Substitutions in an antibody Fv modelled against a bacterial DUF1499 protein

The target is a bacterial protein containing a DUF1499 domain, and the sequence used here may be only one domain of it. Its binding site is mostly loop, bordered by strand and helix, and mixes basic with hydrophobic side chains.

Target: MYIGNSKVPDHLGVVDGRLAPLPDSPNAVSSQTDNPEKRVEPLPILGDKVNSMEKIKQAILAYGGSTIVNEREEYIHVVFSTPRMKYKDDVEFYIDEANQVIHIRSASRVGHSDLGLNRKRYEELKGLYMQ

Starting Fv: VH: QVQLLESGGGLVQPGGSLRLSCAASGFTFSEYDMSWVRQAPGKGLEWVSGIEGDDGNTYYADSVKGRFTISRDNSKNTLYLQMNSLRAEDTAVYYCAREDTDLGSPGALLYWGQGTLVTVSS VL: QSVLTQPPSASGTPGQRVTISCSGSSSNMGLDLVSWYQQLPGTAPKLLIYKASERPSGVPDRFSGSKSGTSASLAISGLQSEDEADYYCSALDIDTWVDVFGGGTKLTVL

This is the structural model for those sequences.
């Protein structure tokens, strides 16, 4: 097991409308990064903030393998554990009502190649969210 | 010293059931992920199923999904494979193997049992 | 058909170096979670290589592994008659989270 896999990063959350900057690892993605190789599209708000948060939670539950760590009206932090490898990935959603989007940050706690798992998981969560 | 001893193999008709056991000793069983691997006569190795030591999550090859159930009893240091709806193509030697988390390599099987033969024939 | 592709056979003479290839897809061979096993006739497999290139204790350093992209290789240097066996590669598929094996390579020492 890699050192730091069980330690919750201390810089997560929303500050001035932004999720944390991405780590240097090759496997992180964000809707708010300037790095095009790590950039993903944000989600649209569906209906309103309350409905959007409920649909995010339904998508998280349907995907499985996760634990909700923090939840607020406009923010949710979920930890996914990678099957078999048991790495922890922190996934955050921030509902930005002013700009009518939902921002996402998905990053592994330890640096390793994951063959784009953070991106693949987000694409699947997006599909579940849009259903 | 690590030992894995399979039992429960035998002759069974198609559609029948068998339960394989693997008795483990020489290590703290509950700390290790375990797998079943099979080998049909004259053929190669096929991974069948795995079970995690900590979370108890289970995994199955598509060829057995829905028919086989892996389980473990940590109080008895025993791994099981319940095999239902058996088919001729399930005929194989079944090995119990320990995934070695000390190597930091998921899927690396450092210790193997001697195997138990399952024959599915009318 | 096995998920990982190996040549069905390989051969060499004592003292030579032989290699056995193993190829797959990005989902099963993109990470360095590749293992190699030796199976002598009538015995259970023995782990030779894990994490594409690491040897467990007790495996001689004349066995080595490497990986490039979706292809891995087992090399056996200083070939000996007791190396005559079947050799299997395996990997963890990160789309399905199951292990997969190659079809095996029968090594003959001439």
């Amino acid at each position: 097991m890699y050192i730091g896999n069980s330690k919750v990063p201390d810089h997560l959350g929303v500050v001035d409308g932004r999720l944390a900057p991405l780590p240097d690892s090759p496997n992180a993605v964000s809707s708010q990064t300037d790095n095009p190789e790590k950039r993903v599209e944000p989600l649209p708000i569906l209906g309103d903030k309350v409905n959007s948060m409920e649909k995010i939670k339904q998508a998280i539950l349907a995907y499985g393998g996760s634990t909700i760590v923090n939840e607020r009206e406009e923010y949710i932090h979920v930890v996914f554990s990678t099957p078999r490898m048991k790495y922890k990935d922190d996934v955050e959603f921030y509902i930005d009502e002013a700009n009518q989007v939902i921002h996402i940050r998905s990053a592994s706690r330890v640096g390793h190649s994951d063959l784009g798992l953070n991106r693949k998981r987000y694409e699947e969560l997006k599909g579940l969210y849009m259903q | 010293q690590v030992q894995l001893l399979e039992s429960g193999g035998g002759l069974v008709q198609p559609g029948g059931s068998l339960r394989l056991s693997c008795a483990a000793s020489g290590f703290t069983f509950s700390e290790y992920d375990m797998s079943w691997v099979r080998q049909a006569p004259g053929k190669g190795l096929e991974w069948v199923s795995g079970i995690e030591g900590d979370d108890g999550n289970t995994y199955y090859a598509d060829s057995v999904k829905g028919r086989f159930t892996i389980s473990r009893d940590n109080s008895k240091n025993t791994l099981y494979l319940q095999m239902n709806s058996l088919r001729a193509e399930d005929t194989a030697v079944y090995y119990c193997a320990r995934e070695d988390t000390d190597l930091g390599s998921p899927g690396a099987l450092l210790y193997w049992g001697q195997g138990t033969l399952v024959t599915v024939s009318s | 058909q096995s998920v990982l592709t190996q040549p069905p056979s390989a051969s060499g003479t004592p003292g030579q170096r032989v290699t056995i290839s193993c190829s797959g897809s990005s989902s099963n061979m993109g990470l360095d979670l590749v293992s190699w096993y030796q199976q002598l006739p009538g015995t259970a497999p023995k782990l030779l290589i894990y994490k594409a290139s690491e040897r467990p204790s007790g495996v001689p350093d004349r066995f080595s592994g490497s990986k490039s992209g979706t292809s891995a290789s087992l090399a056996i240097s200083g070939l000996q008659s007791e190396d005559e066996a079947d050799y299997y590669c395996s990997a963890l598929d990160i789309d399905t989270w199951v292990d997969v094996f190659g079809g095996g390579t029968k090594l003959t020492v001439l």

All structures and outcomes are predictions, and none has experimental support. Binder residues are marked HC (heavy chain) or LC (light chain), and unmarked residues belong to the target. Numbering is sequential along each chain and follows no antibody scheme.

At the start, HC E99 and LC D99 form salt bridges with R84, HC D33 and HC D54 with K86, and LC D95 with K120. LC W97 lies along T82 through M85, and LC I94 rests on L115.

1. LC L92, in CDR-L3, packs against R84. What does LC L92G do? The mutant is far inferior to the starting design by the score, and the model finds no reliable placement for it. Glycine probably removes support for the arginine's long aliphatic stem and may also loosen the loop.

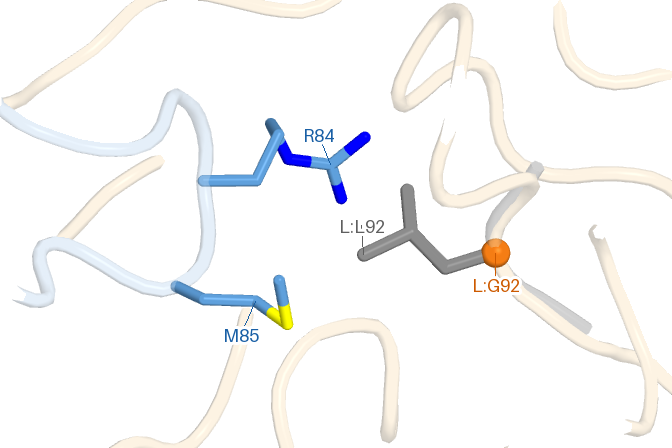
LC L92G near target R84 and M85, overlaid on the earlier pose, with the old side chain gray, the new residue orange and the target blue. Each close-up shows one of several predicted models, with close polar atoms joined by dashes; some don't hold up in repeat predictions, and the text doesn't count them.

2. In CDR-L1, LC L31 touches M85, S113, D114 and L115, while LC L33 touches M85. How does LC L31W + L33F fare? The pair is computed to be favorable and becomes the running best. LC W31 meets M85, Y87 and L115 and hydrogen-bonds to the S113 backbone, while LC F33 stays on M85. Elsewhere, HC D55 gains a salt bridge to K86 as HC D33 loses one. The rings probably cover this hydrophobic patch better, though their contributions cannot be separated here.

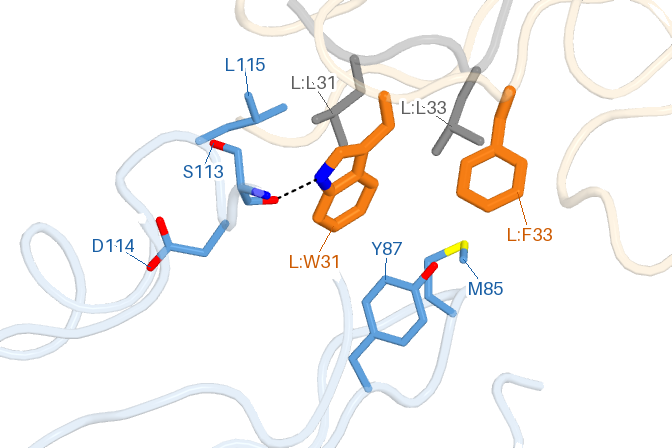
LC L31W + L33F with target M85, Y87, S113, D114 and L115.

3. HC Y59, in CDR-H2, lies against P83 and R84. What follows from HC Y59R? By the model, this mutant is much less likely to bind than the running best, and its position on the target is uncertain. A likely reason is that a flat packing surface gives way to a positive charge beside R84.

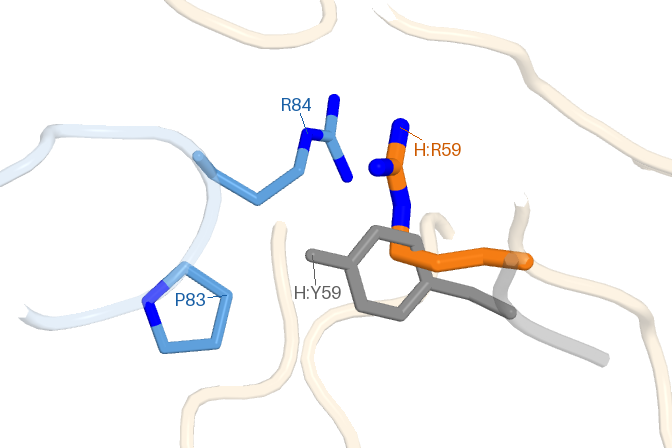
HC Y59R with target P83 and R84.

4. HC E52, in CDR-H2, hydrogen-bonds to the R84 backbone and pairs with K86. LC W31 contacts M85, Y87, L115 and the S113 backbone. How does HC E52G + LC W31L compare? It is inferior by the score. HC G52 makes no lasting contact, and LC L31 keeps only M85 and L115, although HC D33 regains K86. Both sites lose polar bonds, so either could be responsible.

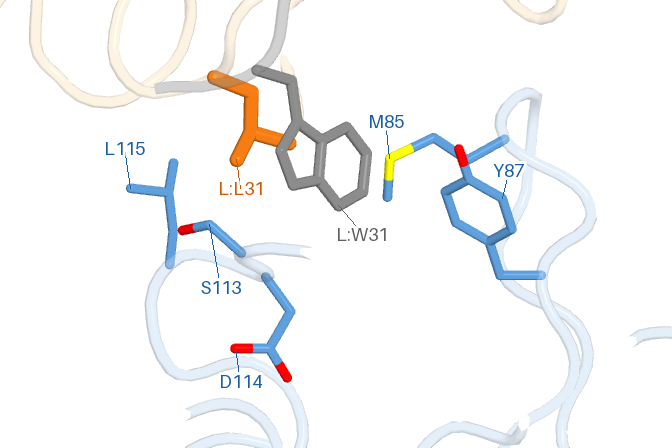
LC W31L with target M85, Y87, S113, D114 and L115.

5. LC L92 now packs on both R84 and M85. What is the effect of LC L92V? The substitution is computed to be unfavorable. Valine only grazes R84 and misses M85, suggesting that it is too short for this space.

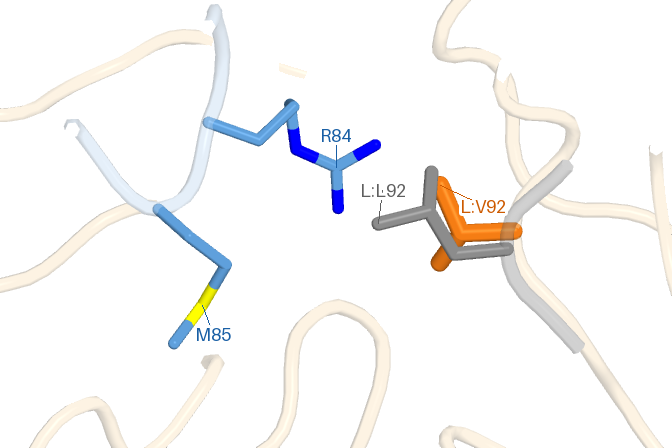
LC L92V with target R84 and M85.

6. With LC L92 still against R84 and M85, what about LC L92I? This mutant is superior by the score and takes over as the running best. Isoleucine keeps both partners, and LC W31 adds contact with D114. Isoleucine branches near the backbone like valine but is a carbon longer, so it may combine a restrained shape with sufficient reach.

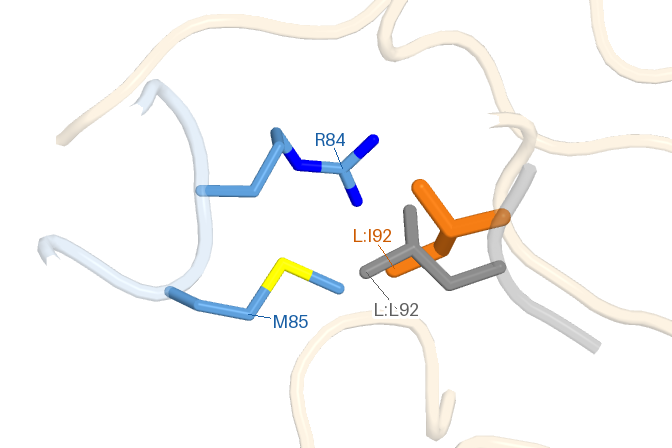
LC L92I with target R84 and M85.

7. HC E52 engages the R84 backbone and K86, whereas LC V98, in CDR-L3, scarcely meets R84. Where does HC E52I + LC V98Y stand? The model rates it far less likely to bind and gives no dependable pose. Isoleucine cannot make glutamate's polar bonds, and tyrosine may crowd the loop, but neither effect is isolated.

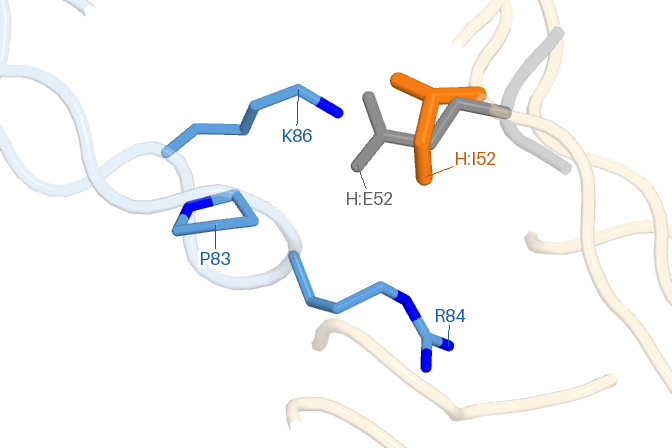
HC E52I with target P83, R84 and K86.

8. LC W31 packs on M85, Y87, H112, D114 and L115 and bonds to the S113 backbone. What happens with LC W31F? The result is inferior by the score. Phenylalanine keeps most of the packing but loses D114 and the hydrogen bond. Tryptophan's larger ring and its NH donor therefore seem to matter.

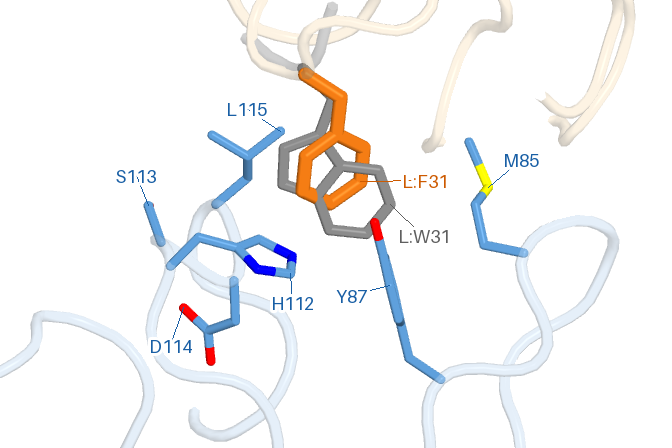
LC W31F with target M85, Y87, H112, S113, D114 and L115.

9. HC Y59 contacts P83 and R84, and HC P106, in CDR-H3, contacts R84 and M85. What comes of HC Y59F + P106L? The combination is computed to be strongly unfavorable. Both new residues keep these partners, yet LC W31 loses Y87, D114 and its S113 bond. Replacing the rigid proline or removing the hydroxyl may shift how the Fv sits, at a cost across the interface.

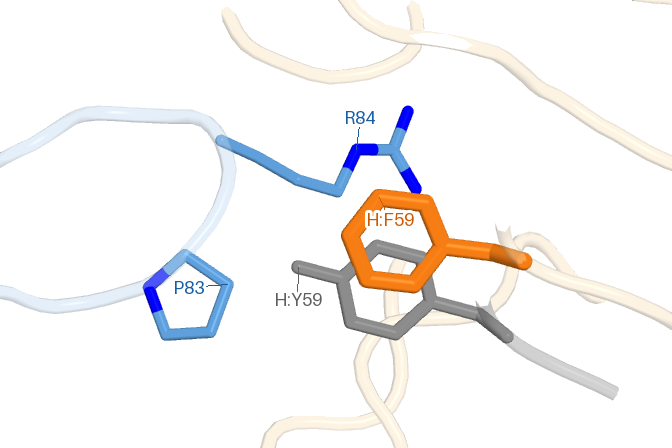
HC Y59F with target P83 and R84.

10. LC S26, in CDR-L1, only brushes L115. Does LC S26N change anything? By the model, the mutant is more likely to bind, making it the running best. Asparagine likewise only brushes L115, so the contacts do not explain the gain.

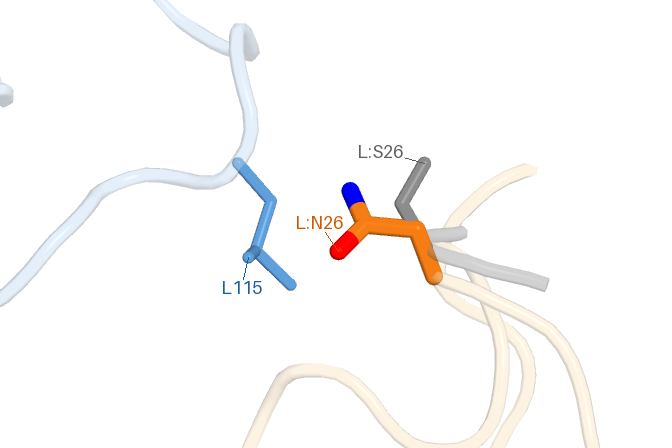
LC S26N with target L115.

11. HC Y59 rests on P83 and R84, and LC D99, in CDR-L3, forms a salt bridge with R84. How does HC Y59I + LC D99Q do? It is markedly inferior by the score. HC I59 loses P83, and LC Q99 offers R84 only a neutral hydrogen bond. LC W31 loses Y87 and H112, while K86 trades HC D55 for HC D33 and HC D54. The missing charge and the missing ring are both plausible causes.

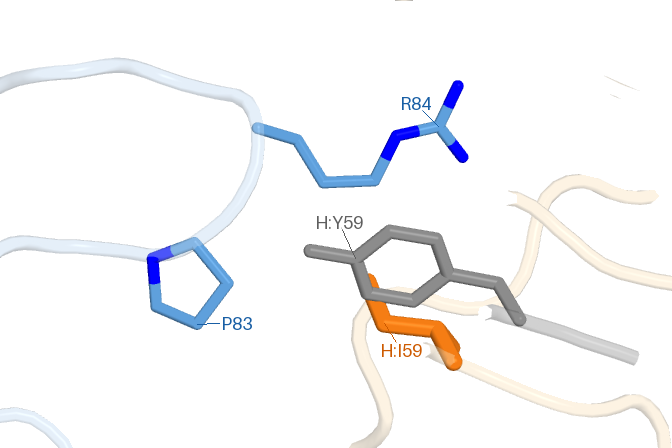
HC Y59I with target P83 and R84.

12. LC I92 touches R84 and M85. What does LC I92L do now that LC N26 is present? The reversion is computed to be highly unfavorable. Leucine keeps only R84, HC P106 loses R84, and LC F33 loses Y2 and Y87. Since the side chains are isomers, shape seems decisive, perhaps by positioning the neighboring residues.

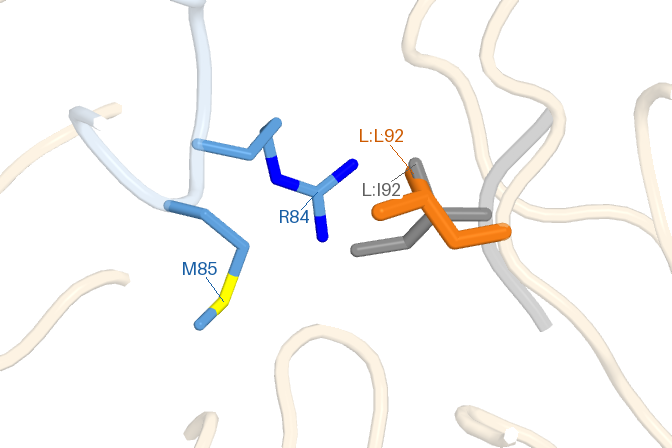
LC I92L with target R84 and M85.

13. HC D55, in CDR-H2, pairs with K86, while LC W31 covers M85, Y87 and H112 through L115. What is the outcome of HC D55N + LC W31F? This mutant is much less likely to bind, by the model. HC N55 has no persistent contact, though HC D33 and HC D54 take up K86. LC F31 retains only M85 and L115, and LC F33 loses Y2. LC W31F alone was unfavorable in an earlier background, and the lost charge may add to that cost.

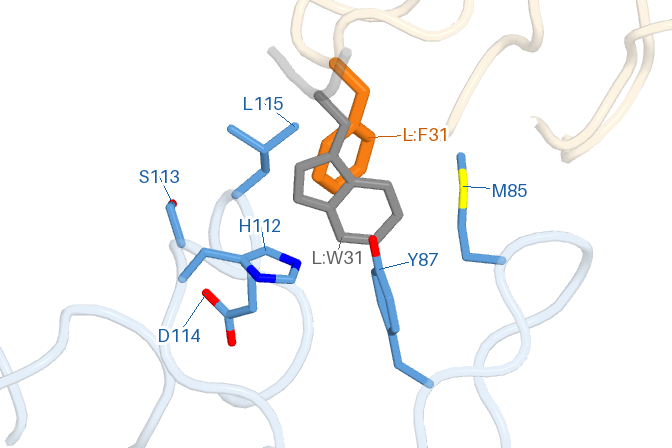
LC W31F with target M85, Y87, H112, S113, D114 and L115.

14. HC P106 packs on Y2, R84 and M85, and LC I92 shares R84 and M85. What results from HC P106R + LC I92Y? The pair is far inferior by the score, with no trustworthy pose. Charge repulsion near R84 and crowding by the tyrosine are both possible explanations.

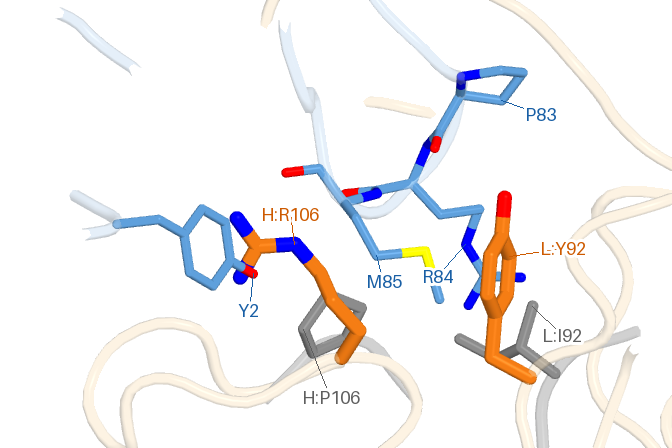
HC P106R + LC I92Y near target Y2, P83, R84 and M85, overlaid on the earlier pose.

The best design overall is mutant 10, which carries LC S26N + L31W + L33F + L92I. It is far superior to the start by the score, although its predicted interface is only moderately confident.

Final Fv: VH: QVQLLESGGGLVQPGGSLRLSCAASGFTFSEYDMSWVRQAPGKGLEWVSGIEGDDGNTYYADSVKGRFTISRDNSKNTLYLQMNSLRAEDTAVYYCAREDTDLGSPGALLYWGQGTLVTVSS VL: QSVLTQPPSASGTPGQRVTISCSGSNSNMGWDFVSWYQQLPGTAPKLLIYKASERPSGVPDRFSGSKSGTSASLAISGLQSEDEADYYCSAIDIDTWVDVFGGGTKLTVL

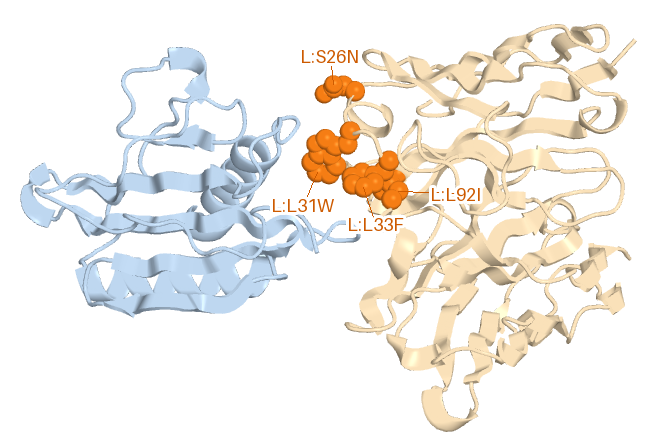
The final complex, with the target pale blue, the binder pale orange and the side chains that differ from the start as orange spheres.

The predictions favor a binder that surrounds R84 and M85. Acidic HC E99 and LC D99 meet the charge of R84, while HC Y59, HC P106, LC I92 and LC W97 pack around this stretch. HC E52 and HC D55 pair with K86, and LC D95 with K120. HC E99, LC D95 and LC W97 are never varied, so their importance is inferred from contacts alone.

The clearest preferences are for isoleucine at LC 92 and tryptophan at LC 31, where a broad ring covers M85, Y87 and L115 and bonds to the S113 backbone. LC F33 adds aromatic packing, though it is never tested alone, and LC N26 is favored for no evident reason.

The predictions argue against shortening or reshaping LC I92, shrinking LC W31, or placing arginine at HC 59 beside R84. Mutants that remove an interface acid or HC P106 also fare poorly, but each includes a second substitution, so those warnings are less certain.